Substitutions in a minibinder against a ribosomal uL6 domain protein

The target is a eukaryotic large ribosomal subunit protein uL6 alpha-beta domain-containing protein, with this sequence: MKVINSQKKITIPEGVTAEVKSRSVKITGPRGTLSKSFNHLSMDINLIKDKNIIQLDVWFGNKAQIACIKTVSSHIENMITGVTKGFEYKMRFVYAHFPINVAVVDSGRTVEIRNFFGEKIVRRIELLNGITCVRSEKVKDEIVLSGNDLELLSQSCATIQLRSAIKYKDVRKFLDGIYVSERNVIETN

The starting design is a minibinder of 67 residues: GERNISPQMERIALHMIRKTEDEEKRELLLYEFNNNPNDEEILGVLYYYLGDDPDFQELFEEFFRDR

The predicted pose of the binder on its target:
């Protein structure tokens, strides 16, 4: 069954400016500006300026197209949250015998992993644009990544987790690695 | 939150995720899979990232015929 119209509205809060052009969305707030293109989707995206609303419409959509409305609206809402409050992910080191040594260099832009299963190879990860990392001072074996772009933050964390994975051992038996333990919105007063 | 994902959706989603060649995209999709609570939201994520993939289109037609 196809639905004539499926619609969702996203309210733009005060202090945030939205621009919509050809299914490209630009969100500007106190922390900066984020842009994302949705032109790969069969969906109408319009800015209703007098109400500060971004309206999503799918006409005669199948089940997958309609389900994607929530995905797109979540992306836009995350852009708004990113430019107002920002995001942070905390990652914890898990190991049995060989403590994982993590260094944060290049002013928080590069993560170096050493002693993974006793290996002498240094695994370097350059974080995506706008994403920075610090070592936690109060929690042992923890790093905190932060940024405005949730997708880039998630990808940077996924890269760290991937680069701390064992390719030639049974991952069901060896859980050593660096894993996301918390996902937070940064609160500022 | 409580997740309510059918076994069929789980198998399809993990299949598509594992075959995704870009490692960073694959890990992002896995995060989205683990953080979405039901079949409908996971379908939306899969369509968003993989809607143009012929294998996804074929599996989607078999699993979600126009109903």
């Amino acid at each position: 069954m196809k639905v004539i119209n499926s619609q969702k509205k996203i309210t733009i809060p005060e202090g945030v400016t939205a621009e919509v052009k050809s299914r490209s969305v630009k969100i500007t707030g106190p922390r900066g500006t984020l842009s994302k293109s949705f032109n790969h989707l069969s969906m109408d995206i319009n800015l209703i300026k007098d109400k500060n609303i971004i309206q999503l419409d799918v006409w005669f959509g199948n089940k997958a197209q309609i389900a994607c409305i929530k995905t797109v609206s979540s992306h836009i809402e995350n852009m708004i949250t990113g430019v107002t409050k920002g995001f942070e992910y905390k990652m914890r080191f898990v190991y049995a015998h060989f403590p994982i040594n993590v260094a944060v260099v290049d002013s928080g832009r590069t993560v170096e992993i050493r002693n993974f299963f006793g290996e002498k190879i240094v695994r370097r990860i350059e974080l995506l644009n706008g994403i920075t990392c610090v070592r936690s001072e109060k929690v042992k074996d923890e790093i905190v990544l932060s940024g405005n772009d949730l997708e880039l933050l998630s990808q940077s964390c996924a890269t760290i987790q991937l680069r701390s994975a064992i390719k030639y051992k049974d991952v069901r038996k060896f859980l050593d690695g660096i894993y996301v333990s918390e996902r937070n919105v940064i609160e500022t007063n | 939150g409580e997740r309510n994902i059918s076994p069929q959706m789980e198998r399809i989603a993990l299949h598509m995720i594992r075959k995704t060649e870009d490692e960073e995209k694959r890990e992002l999709l896995l995060y989205e899979f683990n953080n979405n609570p039901n079949d409908e939201e996971i379908l939306g994520v899969l369509y968003y990232y993989l809607g143009d993939d012929p294998d996804f289109q074929e599996l989607f037609e078999e699993f979600f015929r126009d109903r």

The site spans two patches of the target. Binder helix 3 lies against the helical stretch from target K63 to H75 and the nearby loop residues F38, H40 and L41, with binder helix 4 alongside. Binder helix 2 meets another helical stretch, from target E151 to L162.

All structures and binding effects here are computed rather than measured, and they may be mistaken. Each candidate is made from the running best, which is initially the starting design.

Candidate 1. With F to Y at position 63, the binder is predicted to associate with the target about as readily as the running best. Neither ring makes a lasting target contact from this spot in helix 4, so the added hydroxyl has no evident partner. Binder F60 loses its contact with target A64 at no apparent cost. The substitution is not kept.

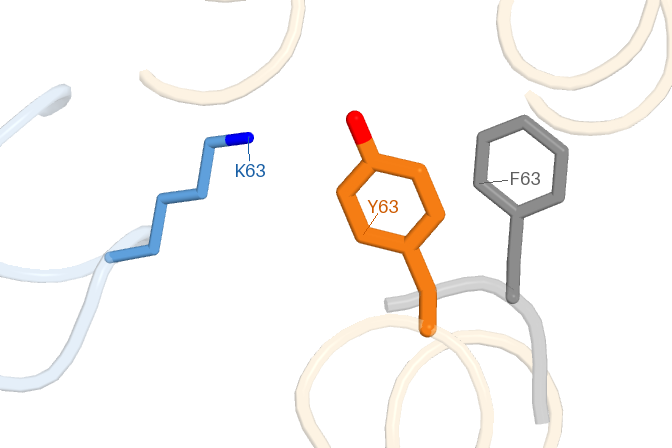
F to Y at binder position 63 near target K63, with the old side chain in gray, the new one in orange and the target in blue. The close-ups each come from a single predicted structure, whose polar contacts are dashed; the text follows the consensus of the predictions, so the two can differ.

Candidate 2. The binder with G to I at position 44 and Y to V at position 48 is expected to bind far less avidly than the running best. In helix 3, binder G44 has a backbone hydrogen bond with target T71, while binder Y48 nestles among target F38, H40, L41, C68, T71, V72 and H75. The variant cannot be placed reliably on the target. Isoleucine may crowd a close approach and valine may leave a pocket underfilled, but their effects cannot be separated here. Both are dropped.

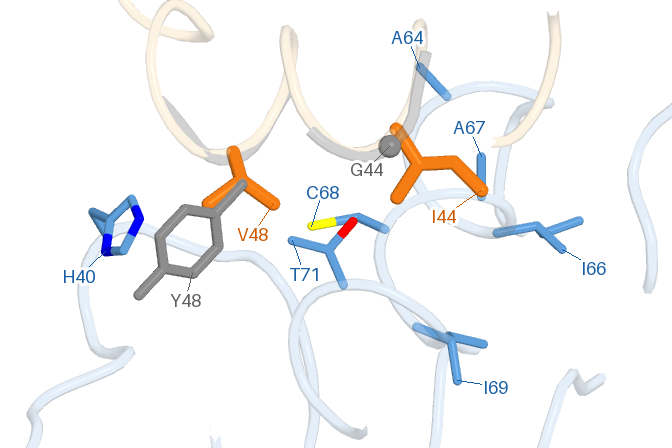
G to I at position 44 and Y to V at position 48, overlaid on the earlier design's pose near target H40, A67, C68 and T71.

Candidate 3. For N to I at position 35, the model gives essentially unaltered binding. The asparagine in binder helix 2 only grazes target R183, and isoleucine does the same. So marginal a contact seems indifferent to whether the side chain is polar or hydrophobic. N35 stays.

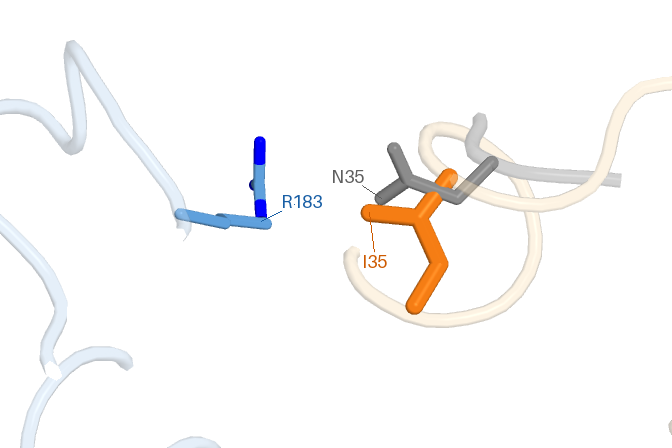
N to I at position 35, beside target R183.

Candidate 4. The variant with E to I at position 23 and Y to W at position 48 is predicted to be a far weaker binder than the running best. Beforehand, binder E23 rests against target L162 and binder Y48 fills its pocket; afterward, no dependable bound arrangement emerges. Tryptophan may be too bulky for the space tyrosine occupies, although the substitution at 23 could also contribute. Neither is carried forward.

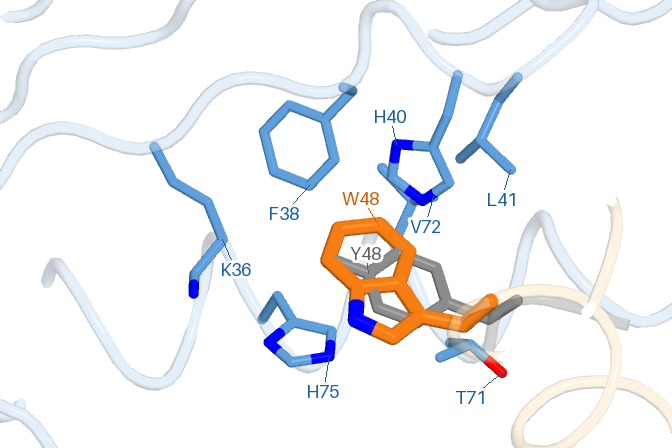
Y to W at position 48, among target F38, H40, L41, T71, V72 and H75.

Candidate 5. With G to S at position 44, the binder is predicted to associate far less readily than the running best. Glycine has no side chain, which suits the close approach of binder helix 3 at its backbone hydrogen bond with target T71. The serine variant has no trustworthy pose to inspect, but the likely reading is that even a small side chain gets in the way, as the larger isoleucine would. G44 stays.

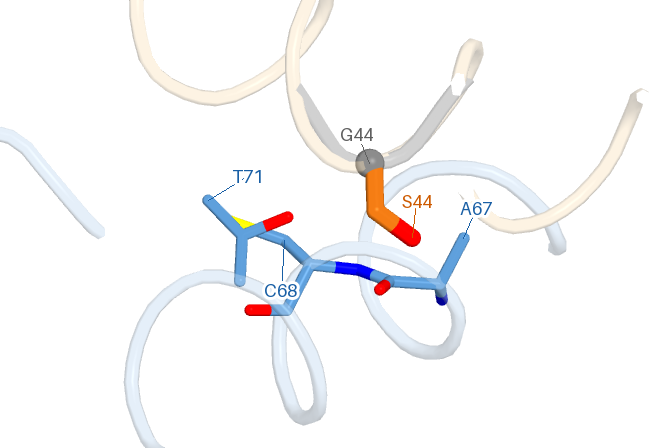
G to S at position 44, overlaid on the earlier design's pose beside target A67, C68 and T71.

Candidate 6. The binder with Y to L at position 48 is expected to bind less avidly than the running best. Tyrosine spans the gap between the target's loop at F38 to L41 and its helix at C68 to H75, and has a backbone hydrogen bond with target H40. With leucine, the binder's placement becomes uncertain. Leucine is hydrophobic, but probably lacks the reach and flat face this pocket favors. Y48 stays.

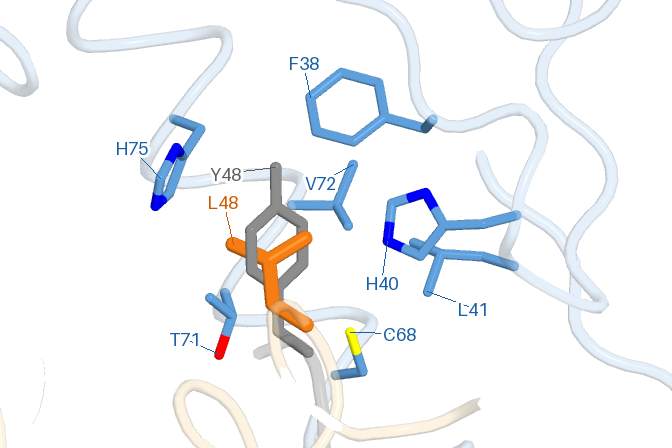
Y to L at position 48, with target F38, H40, L41, C68, T71, V72 and H75.

Candidate 7. For E to M at position 40 together with V to T at position 45, the model gives impaired binding. In the running best, binder E40 lies against target A67 and binder V45 has a backbone hydrogen bond with target T71. The variant yields no reliable complex, so the cause could be the lost charge at 40, the more polar side chain at 45, or both. The pair is set aside.

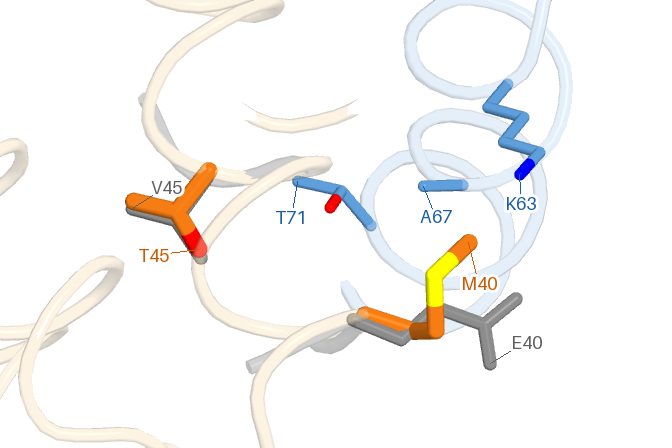
E to M at position 40 and V to T at position 45, near target K63, A67 and T71.

Candidate 8. The variant with E to D at position 27 and Y to F at position 31 is predicted to be a far stronger binder than the running best. Both positions are in helix 2. Binder Y31 hydrogen bonds to target Q161, whereas F31 settles among target Y89, S154, C157, A158 and V180. Without the hydroxyl, the ring plausibly fits this largely nonpolar patch better. Binder E27 touches target A158, whereas the shorter D27 meets target L162 and forms a salt bridge with R163. Neighbors adjust too: binder E24 trades its hydrogen bond with target T159 for a backbone one with Q155, binder L28 reaches target S154, and binder L30 replaces E23 against target L162. Neither substitution can be credited alone, and both enter the new running best.

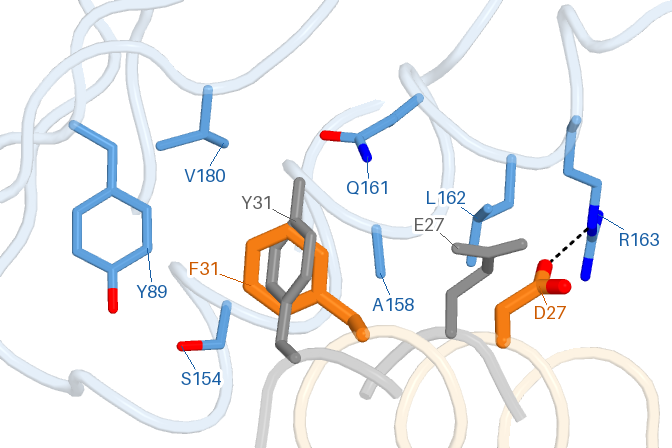
E to D at position 27 and Y to F at position 31, with target Y89, S154, A158, Q161, L162, R163 and V180.

Candidate 9. With F to S at position 60, the binder is predicted to associate far less readily than the running best. The phenylalanine in helix 4 leans on target K63 and A64. Serine keeps no stable contact, and binder L43 also loses touch with target K63. Since F60 gives up a target contact harmlessly in candidate 1, its ring may matter as much for supporting the binder's own helices. F60 stays.

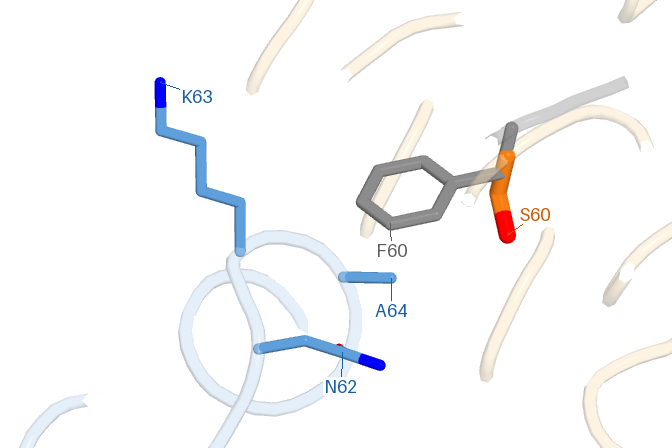
F to S at position 60, near target N62, K63 and A64.

Candidate 10. The binder with Y to L at position 48 and F to S at position 60 is expected to bind far less avidly than the running best. It loses both the ring in the pocket by target F38 and the ring over target K63 and A64, and no convincing pose remains. Each substitution is unfavorable alone, and there is no sign that they compensate for each other. Both are dropped.

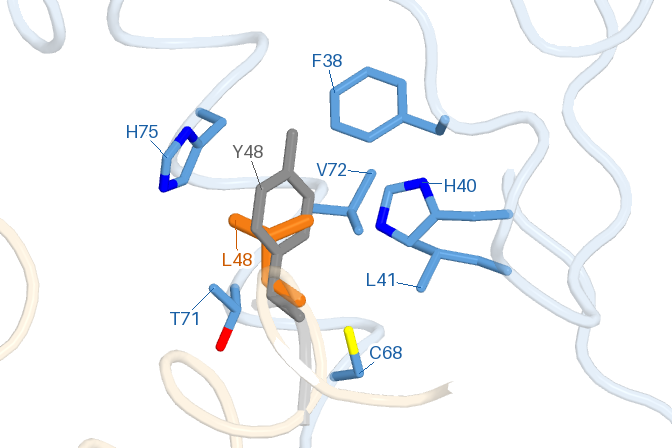
Y to L at position 48, in a view that includes target F38, H40, C68 and H75.

Candidate 11. For Y to L at position 48 alone, now alongside D27 and F31, the model gives greatly impaired binding. Leucine still touches target F38, T71 and H75 and retains the backbone hydrogen bond with H40, but it no longer packs against H40, L41, C68 or V72. Binder G44 and V45 lose their backbone hydrogen bonds with target T71, and binder F31 parts from target C157. An underfilled pocket thus appears to loosen the wider interface. Y48 stays.

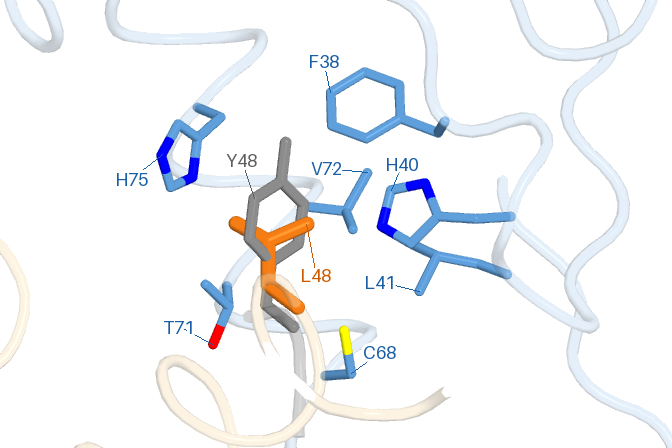
Y to L at position 48, surrounded by target F38, H40, L41, C68, T71, V72 and H75.

Candidate 12. The variant with V to I at position 45 is predicted to be a stronger binder than the running best. Isoleucine keeps the backbone hydrogen bond with target T71, and the only new contact is elsewhere, between binder F31 and target Q161. The local contacts do not explain the gain, though the extra carbon may improve packing within the binder. I45 joins the running best.

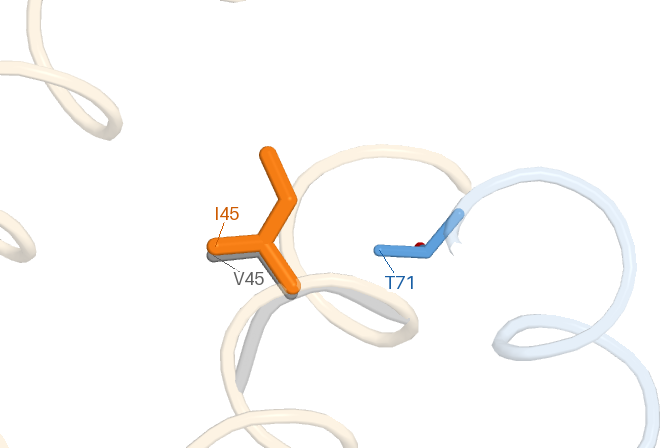
V to I at position 45, beside target T71.

Candidate 13. With Y to L at position 48, now alongside I45, the binder is predicted to associate far less readily than the running best. Leucine again fills only the part of the pocket at target F38, T71 and H75, and binder G44 and I45 lose their backbone hydrogen bonds with target T71. Binder D27 regains a salt bridge with target R163 and binder F64 reaches target K63, but these evidently do not make up the loss. Y48 stays.

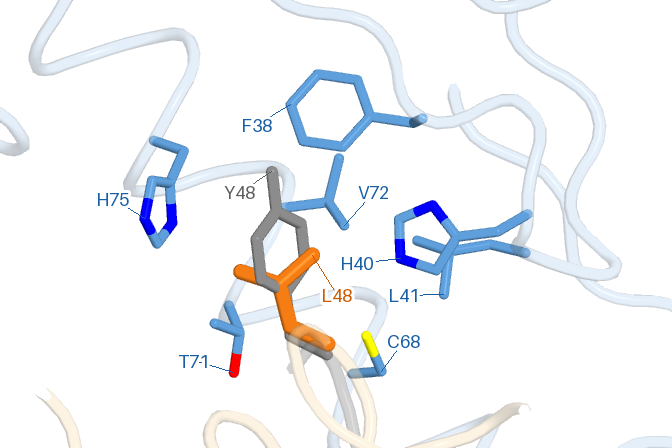
Y to L at position 48, facing target F38, L41, C68, T71, V72 and H75.

Candidate 14. The binder with F to Y at position 63, now alongside D27, F31 and I45, is expected to bind more avidly than the running best. Neither ring holds a steady target contact, but binder D66, in the terminal loop, now lies against target M1 and hydrogen bonds to its backbone. The effect may be indirect, through the placement of the binder's tail. Given the neutral result in candidate 1, it seems to depend on the surrounding sequence. Y63 is carried forward.

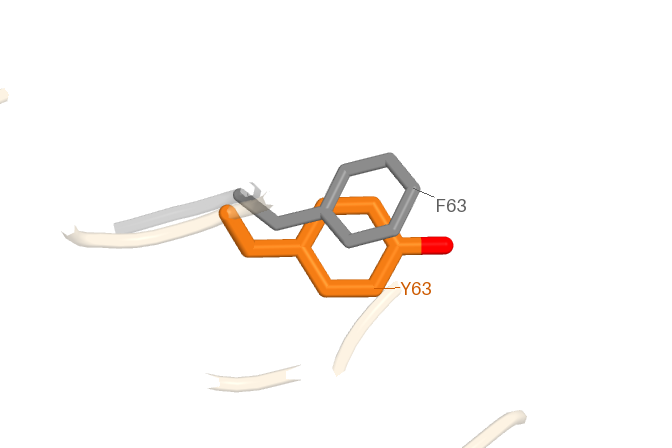
F to Y at position 63, with no target residue close enough to draw.

Candidate 15. For E to Q at position 41, the model gives greatly impaired binding. Binder E41 forms a salt bridge with target K70 in the starting design, but in the running best it only brushes target T71, as does glutamine. Binder D66 loses its hold on target M1, while binder E23 gains a salt bridge with target R163 and binder F64 touches target K63. The contacts at 41 do not explain so large a drop, though the negative charge may help at longer range near the target's lysines. E41 stays.

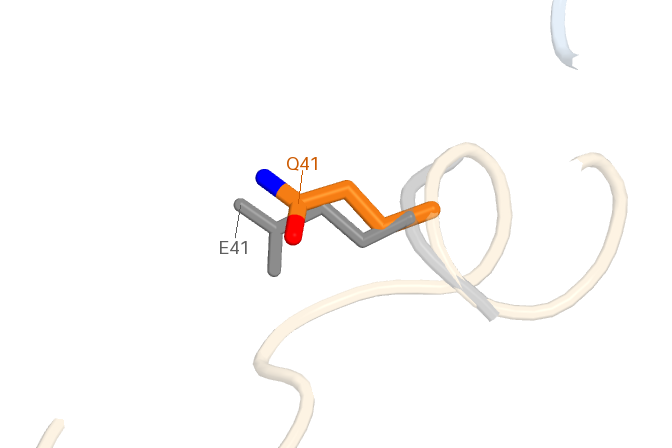
E to Q at position 41, with no target residue near enough to show.

The best design overall is candidate 14, which is predicted to bind far more strongly than the start. It carries E to D at position 27, Y to F at position 31, V to I at position 45 and F to Y at position 63.

Its sequence is: GERNISPQMERIALHMIRKTEDEEKRDLLLFEFNNNPNDEEILGILYYYLGDDPDFQELFEEYFRDR

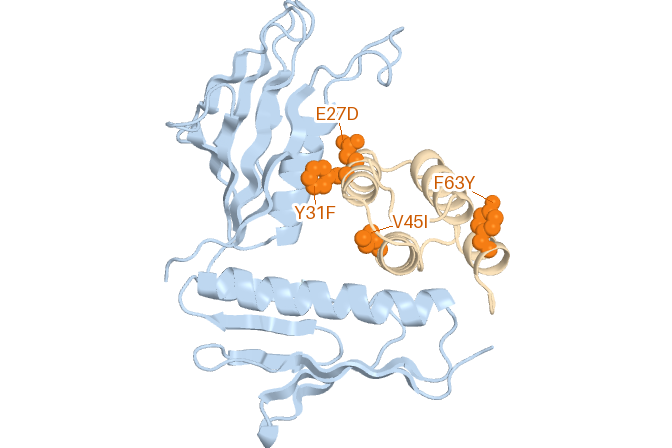
The whole final complex, with the target in pale blue, the binder in pale orange and the side chains that differ from the start as orange spheres.

Against this target, the predictions favor a closely seated helix 3. That means glycine at binder position 44, beside target T71, and tyrosine at 48, filling the pocket between the target's loop and helix. Binder L43 and Y47 cover the adjoining surface around target A64, and isoleucine is preferred to valine at 45. On helix 2, the predictions favor phenylalanine at 31, in the patch around target Y89, C157 and V180, paired with aspartate at 27, by target L162. They also favor glutamate at 41, phenylalanine at 60 and, in the improved sequence, tyrosine at 63, although these binder residues have little or no direct contact in the final complex.

The predictions argue against adding a side chain at 44, shrinking Y48 to leucine, replacing the ring at 60 with a small polar group, or neutralizing E41. Valine and tryptophan at 48, methionine at 40 and threonine at 45 also appear in variants with weaker predicted binding, but only alongside another substitution, so the case against each is less certain.